User: What surface does this 74-residue minibinder cover on its target, the nuclear receptor 2C2-associated protein-like protein from Eumetazoa?

Target: MSAASESKDEDLVAKLGSDLKIRVSSVLNKNVKQYGKKFMFDGKEDTCWNSDQGQQQVIGFQSSCPVLINEIQIQFQGGFAGKECELEMQSEDGKVTTFNFYPEDINQMQIFPVPSTVLTSSFKLNFNTSTDFFGRIIIYQLKLFGKTL

Starting binder: EDEEFDEEELEAFRQLIEEIIRLFVEYPGMDEEEFLYQVAKYVEHFLRQIRRRRRQRRENRRGGRRDREDEDEQ

Computed backbone of the complex, before any changes:
Amino acid sequence: MSAASESKDEDLVAKLGSDLKIRVSSVLNKNVKQYGKKFMFDGKEDTCWNSDQGQQQVIGFQSSCPVLINEIQIQFQGGFAGKECELEMQSEDGKVTTFNFYPEDINQMQIFPVPSTVLTSSFKLNFNTSTDFFGRIIIYQLKLFGKTL
Amino acid sequence: EDEEFDEEELEAFRQLIEEIIRLFVEYPGMDEEEFLYQVAKYVEHFLRQIRRRRRQRRENRRGGRRDREDEDEQ
């Protein structure tokens, strides 16, 4: 017996604000002012996070409250896209659930539904490989849709 | 107008050149098609950054600070 959902998915980064701590593995030449993580979330299509060199770049998230993540929307710069990517979600009991996704190497926003029932307050996006030979990731916009509890 | 690169544009240009040189030095056996693809992606990002910067400069010159004066001339 299933019930229709009554909650609408929301843009979790916008909803949570400072209740969601965000970290990135690196920033190109440590130039946070030009290329820092905030540029993925400022609503501007021409600003971006630029990682530094190295494979396995990461965006980490720590939320003050549990969330369900239902959808990833992500816009890379073509040539600097994640190839083998994961959303890694740690549940309250410490178990880790991983959702794998494989973006195309294009500039357009891409949408990845997440078939997840995992409540998590600690999760990360792992860009295990990049279409860039030196491992760099460039993201213009990132949105995580879901529900807070 | 055709102006010289500003400091941010120069940084982007240096990064572009460093990436191309590094590609050439570290992967000298790369076939021609792959090399051209890699260079094209670096150039595309560079050009996007230049266009972003020049759009911002045009908006500032055109009157970001003064624009209400024409409509509000009482």
């Amino acid at each position: 017996m299933s019930a229709a959902s009554e909650s609408k998915d929301e843009d979790l980064v916008a909803k949570l604000g400072s209740d969601l701590k965000i970290r990135v593995s690196s920033v190109l030449n440590k130039n946070v002012k030009q290329y820092g993580k905030k540029f993925m979330f400022d609503g501007k299509e021409d600003t971006c996070w630029n990682s530094d060199q190295g494979q396995q770049q990461v965006i980490g998230f720590q939320s003050s409250c549990p969330v369900l993540i239902n959808e990833i929307q992500i816009q890379f710069q073509g040539g600097f896209a994640g190839k083998e990517c994961e959303l890694e979600m740690q549940s309250e009991d410490g178990k880790v659930t991983t959702f794998n996704f494989y973006p195309e190497d294009i500039n357009q926003m891409q949408i990845f539904p997440v078939p997840s029932t995992v409540l998590t307050s600690s999760f990360k996006l792992n860009f295990n490989t990049s279409t860039d030979f030196f491992g760099r990731i460039i993201i213009y916009q990132l949105k995580l849709f879901g529900k807070t509890l | 107008e055709d102006e010289e690169f500003d400091e941010e544009e120069l940084e982007a240009f240096r990064q572009l050149i460093e990436e191309i040189i590094r590609l050439f030095v570290e992967y000298p056996g790369m076939d021609e098609e792959e090399f051209l693809y890699q260079v094209a992606k670096y150039v595309e990002h560079f050009l996007r950054q230049i266009r972003r910067r020049r759009r911002q400069r045009r908006e500032n010159r055109r009157g970001g600070r003064r624009d209400r004066e024409d409509e509000d001339e009482q």

Expert: It covers mostly loops. The binder's first helix and the following loop lie against target L28, Q53, F133, F134 and R136. Its second helix runs past target G79, F80 and Q77, over the strand residue Y140, and on to D46. All structures and binding effects discussed here are computed predictions, not measurements.

User: Taking the best design so far as the baseline each time, what do the binder mutations E44D and R51K do?

Expert: E44, in the second helix, hydrogen-bonds to target N107, while R51 has no lasting contact. The candidate ranks better and becomes the baseline. D44 bonds to target Q77 instead, binder H45 also gains a bond to that residue, and K51 stays free. The shorter acid may suit this spot, though the two mutations are not tested separately.

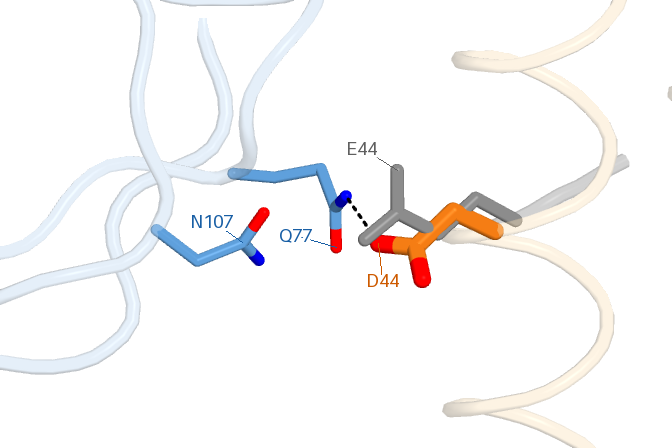
E44D is shown with target Q77 and N107, the old side chain gray, the new one orange and target residues blue. The close-ups each come from a single predicted structure, whose polar contacts are dashed; the text follows the consensus of the predictions, so the two can differ.

User: What about E11P with R22E?

Expert: In the first helix, E11 grazes target N29 and R22 rests on target F134. The pair underperforms in silico. E22 keeps that contact and bonds to target Q53, but P11 has no partner, and binder Y27, Q38 and K41 lose packing. Proline may distort the helix, or the charge reversal may be unfavorable.

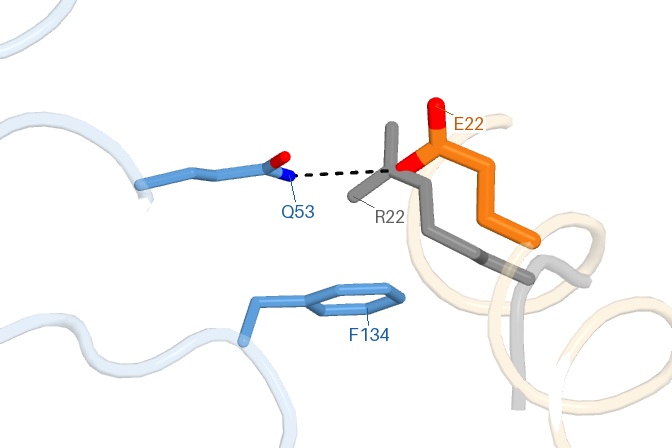
R22E is shown with target Q53 and F134.

User: And K41R with R55N?

Expert: In the second helix, K41 lies against target G78 and G79 and engages both the backbone and the charge of target D105. R55 forms a salt bridge with target D46. This candidate ranks worse. R41 keeps the lysine's contacts, but neutral N55 loses the bridge, and binder Y42 and H45 lose bonds to target D132 and Q77. These polar losses plausibly explain the drop.

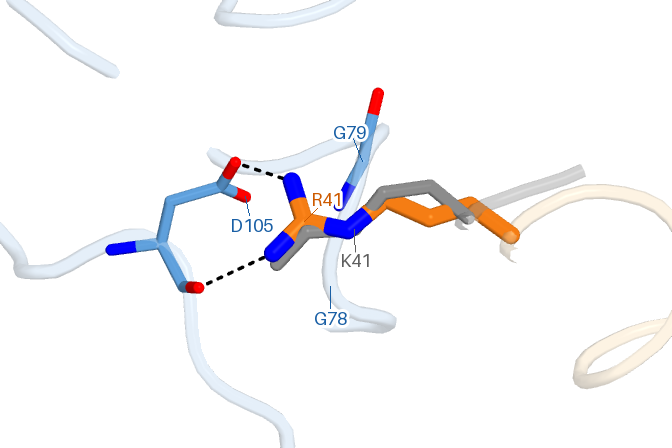
K41R appears beside target G78, G79 and D105.

User: How do Y42H and R48H fare?

Expert: Y42 sits against target F80 and bonds to target D132, while R48 brushes target Q77, N107 and Y140. Predicted binding is far worse. No reliable placement of the binder emerges, so contacts cannot explain the loss.

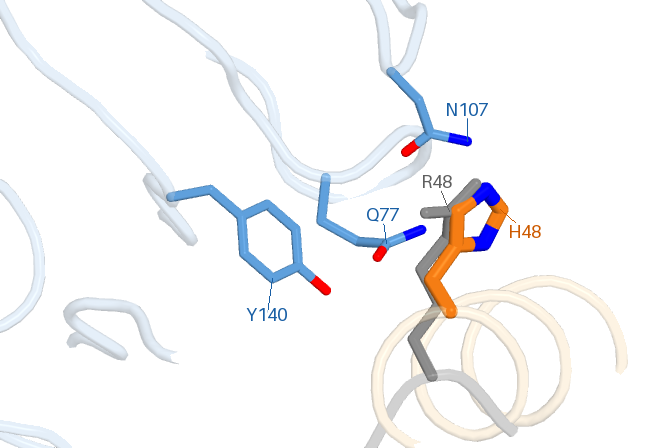
R48H is shown with target Q77, N107 and Y140.

User: What does E26R do alone?

Expert: E26, in the first helix, leans on target F134. The mutation ranks worse. R26 still touches that ring, and binder R22 gains packing against target Q53, but binder Y42 loses its bond to target D132. The local contacts offer no clear cause.

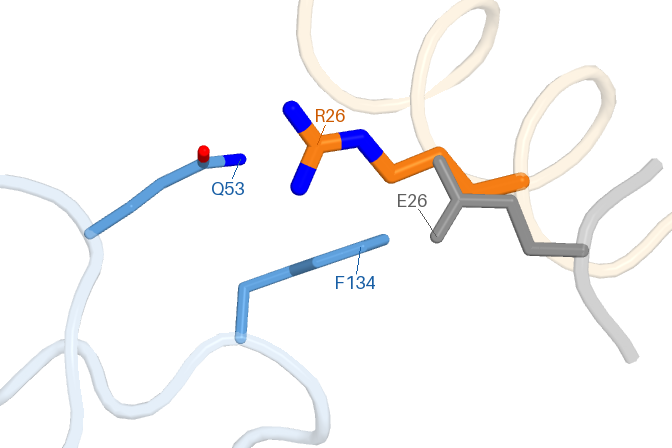
E26R appears with target Q53 and F134.

User: And E26I?

Expert: This replaces the same glutamate on target F134, and it also underperforms in silico. I26 keeps the contact while binder Y27 loses its own with that ring, and binder R52 gains a bond to the backbone of target Q34. Both replacements remove a negative charge, which may matter here, and E26 stays.

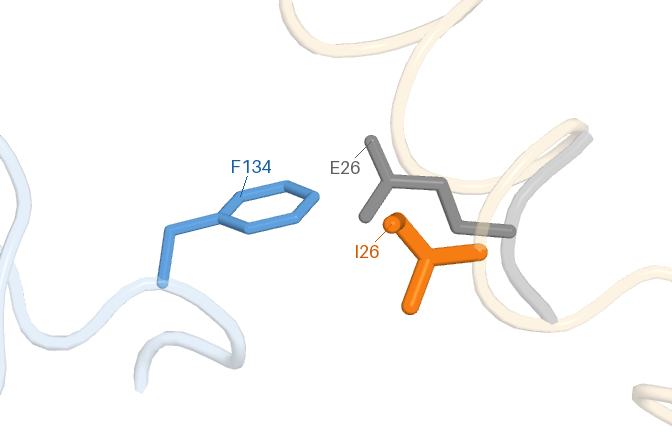
E26I is shown beside target F134.

User: What happens with E8M and E11Y?

Expert: Early in the first helix, E8 rests on target Q34 and E11 just reaches target N29. The candidate is predicted to bind worse. M8 keeps its partner, and Y11 only skims target L28, N29, N31 and Y35. The added hydrophobic surface probably finds little burial.

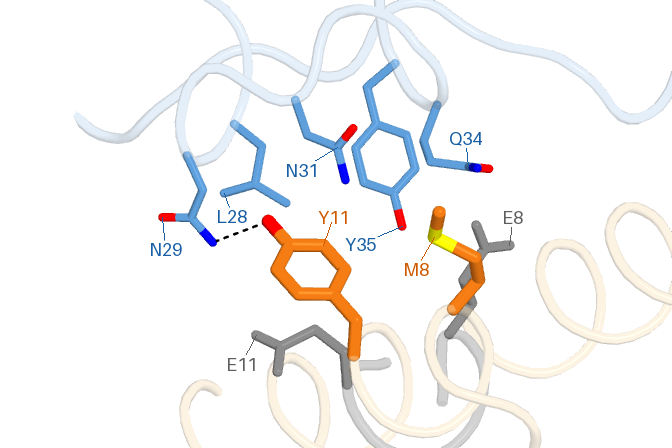
E11Y and E8M appear with target L28, N29, N31, Q34 and Y35.

User: How about Q15S and R22L?

Expert: In the first helix, Q15 lies against target L28 and R22 against target F134. The pair ranks far worse, and the model gives no dependable bound arrangement. Serine may be too short or leucine too nonpolar, but no contacts are available to check either idea.

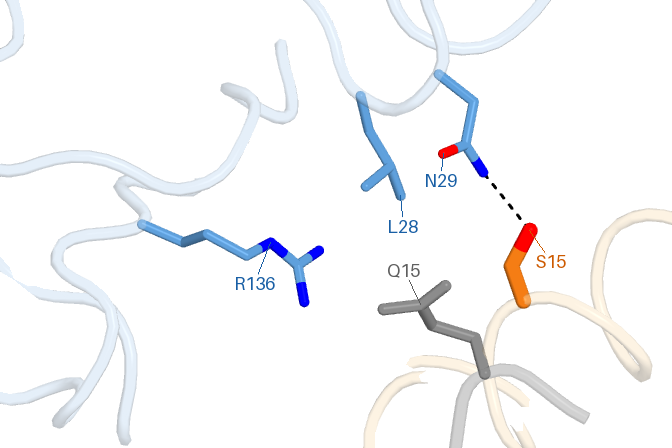
Q15S is shown with target L28, N29 and R136.

User: And Y37H with R55H?

Expert: Both sit in the second helix, where Y37 hydrogen-bonds to target D105 and R55 pairs with target D46. This candidate underperforms in silico, and its position on the target is uncertain. The shorter histidines might miss those acids, although that is conjecture.

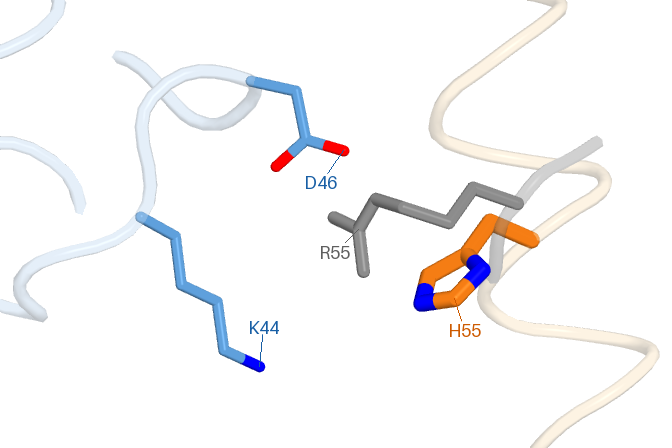
R55H appears near target K44 and D46.

User: What do F24K and H45F do?

Expert: F24, in the first helix, has no persistent target contact. H45 bonds to target Q77 and Y140 and touches target I138. The candidate ranks far better, and both mutations enter the baseline. F45 nestles among target C48, Q77, I138 and Y140, while K24 stays off the target and binder Y42 loses its bond to target D132. This largely nonpolar patch probably prefers a phenyl ring to histidine, though K24 may contribute.

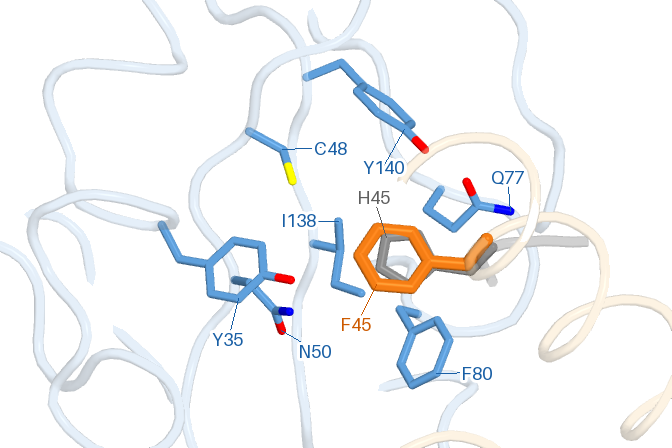
H45F is shown with target Y35, C48, N50, Q77, F80, I138 and Y140.

User: What about D44E with E71V?

Expert: D44 bonds to target Q77, and E71, in the tail, has no regular partner. Predicted binding is worse. E44 returns to target N107, binder K41 slips off target G78, and V71 stays free. This again suggests that the shorter acid fits better, although each comparison includes another mutation.

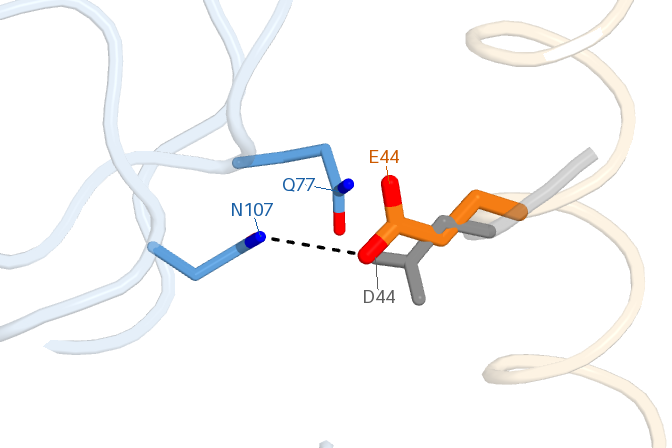
D44E appears with target Q77 and N107.

User: And F45Q alone?

Expert: F45 contacts target C48, Q77, I138 and Y140. The mutation underperforms by a large margin in silico. Q45 packs only against target F80 and I138, and contacts shift along both helices, with binder Q15 leaving target L28 and binder E26 leaving target F134. This isolates position 45 as important, probably because the ring fills the patch as a flexible amide cannot.

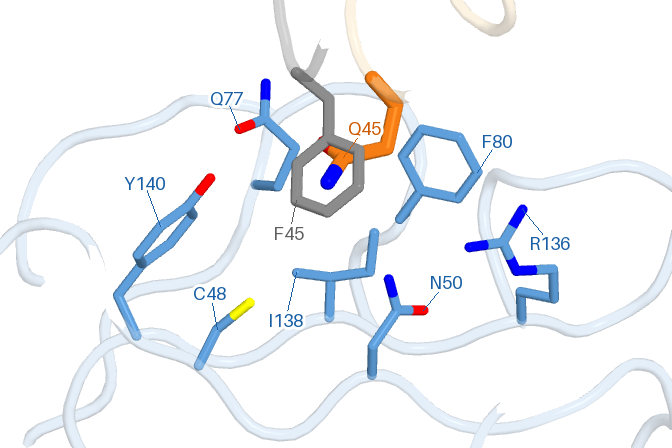
F45Q is shown with target C48, N50, Q77, F80, R136, I138 and Y140.

User: How does R22Q fare?

Expert: In this baseline, R22 bonds to target Q53 and rests on target F134. The candidate outperforms the baseline in silico and replaces it. Q22 makes the same contacts, so they do not explain the gain. Removing a positive charge in the neighborhood of target R136 is one possibility.

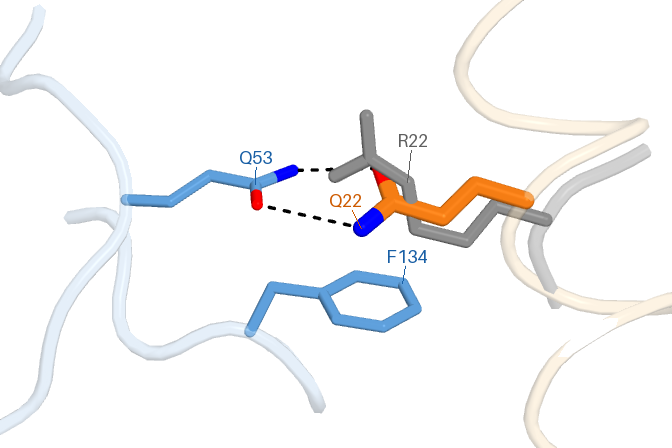
R22Q appears beside target Q53 and F134.

User: What about D31E and D67N?

Expert: Both are loop residues without stable target contacts. The ranking is essentially unchanged, and neither mutation is kept. The new residues also stay off the interface, which likely explains the indifference.

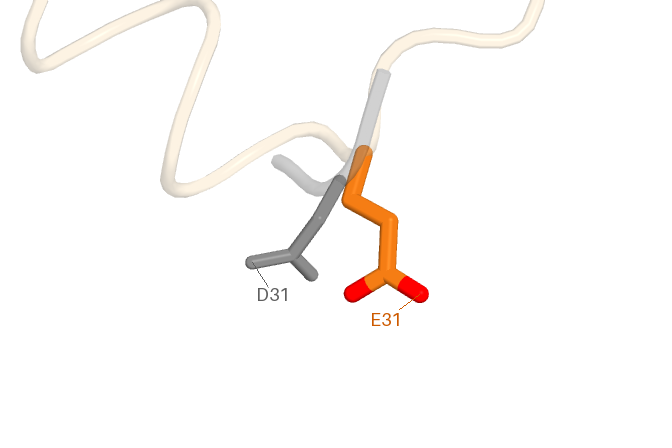
D31E is shown with no target residue close enough to draw.

User: What does K41A do?

Expert: K41 lies along target G78 and G79. The candidate is predicted to bind worse. A41 only grazes that loop, and although binder E34 and Y37 gain contacts, binder Q15 leaves target L28 and binder Q22 loses its bond to target Q53. A long side chain seems useful for covering the exposed glycine backbone.

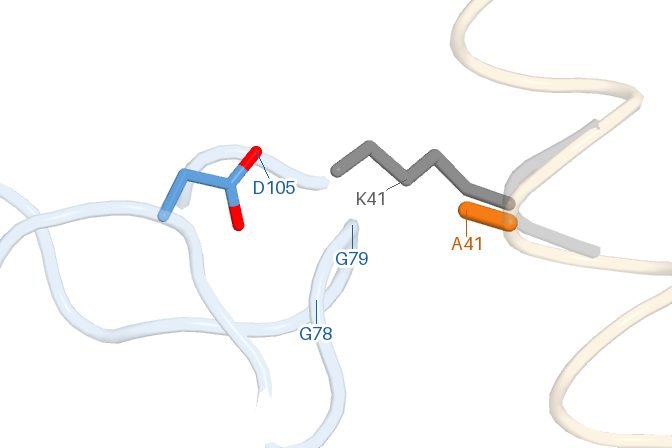
K41A appears with target G78, G79 and D105.

User: And E11T with D44L?

Expert: E11 lightly touches target N29, and D44 bonds to target Q77. Together the mutations rank far worse. Neither new residue holds a contact, and binder F45 shifts from target Y140 toward N50, while binder K41 and Y42 gain hydrogen bonds. Leucine cannot replace the aspartate's bond, which may unsettle the neighboring ring, but T11 could share the blame.

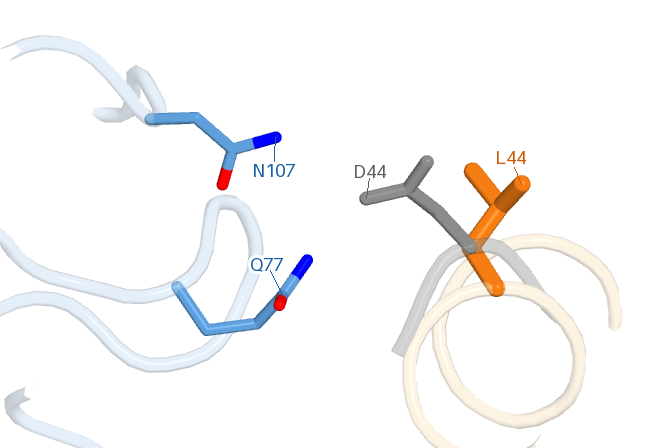
D44L is shown with target Q77 and N107.

User: How about L36M?

Expert: L36, in the second helix, makes no consistent contact with the target. The candidate ranks about level, so the baseline stands. M36 has no partner either, and this conservative swap probably leaves the interface alone.

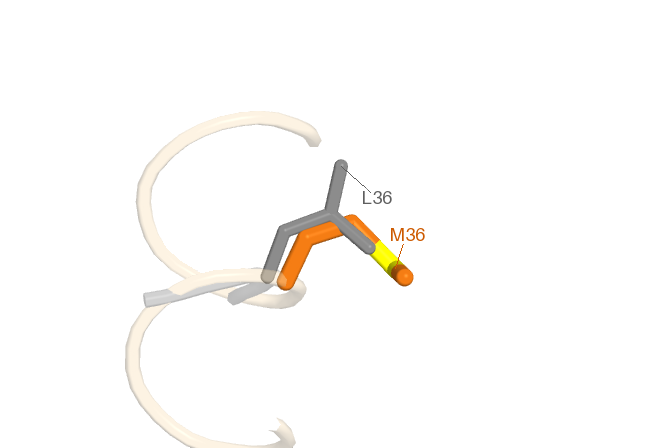
L36M appears with no target residue near enough to draw.

User: What happens with E8L and E9L?

Expert: E8 now only brushes target Q34, and its neighbor E9 has no partner. The pair underperforms in silico. L8 settles against target Q34 and Y35, L9 stays free, and binder E11 and E19 gain contacts, but binder E26 leaves target F134. Exposing leucines in place of soluble glutamates may cost more than the packing returns.

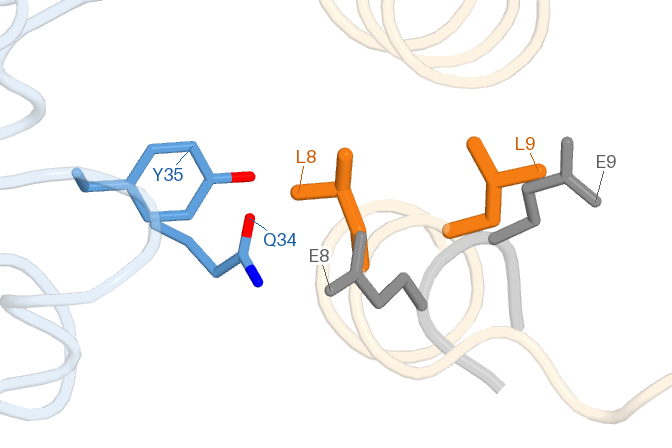
E8L and E9L are shown with target Q34 and Y35.

User: And Q15E with Q22F?

Expert: Q15 rests on target L28, while Q22 bonds to target Q53 and touches target F134. Predicted binding is far worse. Neither replacement keeps a contact, and binder E26 also comes off target F134. A charge may suit the target's leucine poorly, and phenylalanine cannot supply the amide's bond, but their effects cannot be separated.

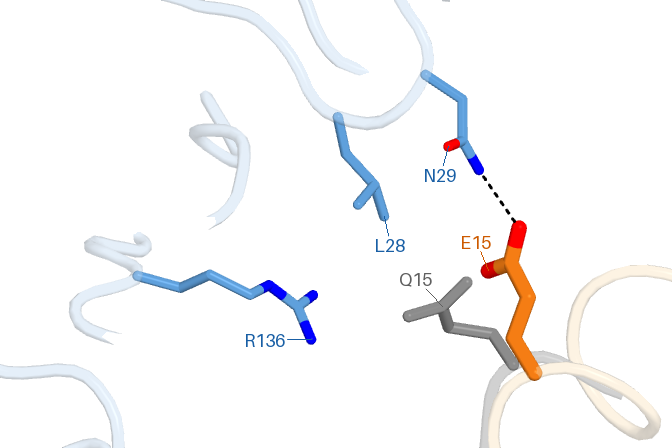
Q15E appears with target L28, N29 and R136.

User: Which design ranks best overall?

Expert: The one carrying R22Q, F24K, E44D, H45F and R51K. It ranks far better than the start, and its interface is predicted with confidence.

Final binder: EDEEFDEEELEAFRQLIEEIIQLKVEYPGMDEEEFLYQVAKYVDFFLRQIKRRRRQRRENRRGGRRDREDEDEQ

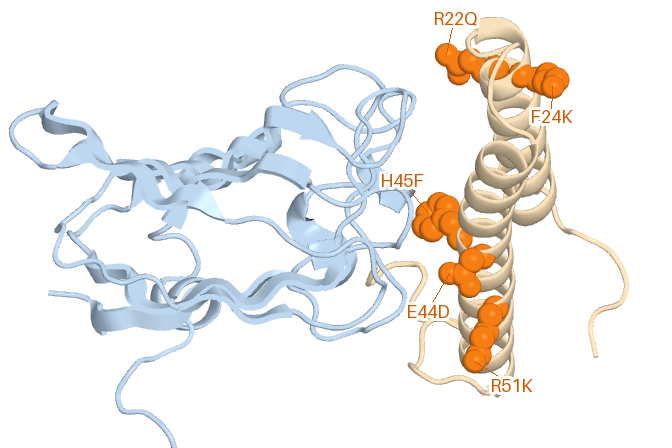
The final complex is shown with the target pale blue, the binder pale orange and side chains that differ from the start as orange spheres.

User: What does this target want from a binder?

Expert: In the second helix, the predictions favor a nonpolar aromatic ring at binder position 45, against target C48, I138 and Y140, beside a short acid at 44 that bonds to target Q77. They also favor a long side chain such as lysine at 41, over target G78 and G79. Binder Y42 on target F80 and binder R55 paired with target D46 look worth keeping, although their evidence, like that for position 44, comes from paired mutations.

In the first helix, the predictions favor glutamine at 22, by target Q53 and F134, glutamate at 26 and, less certainly, glutamine at 15, on target L28. Binder L23, Y27, M30 and Q38 cover target F133, though no mutation tests them.

The predictions argue against glutamine at 45 and alanine at 41 and, more tentatively, against leucine at 44, hydrophobic residues at 22, proline within the first helix and nonpolar replacements for its early glutamates.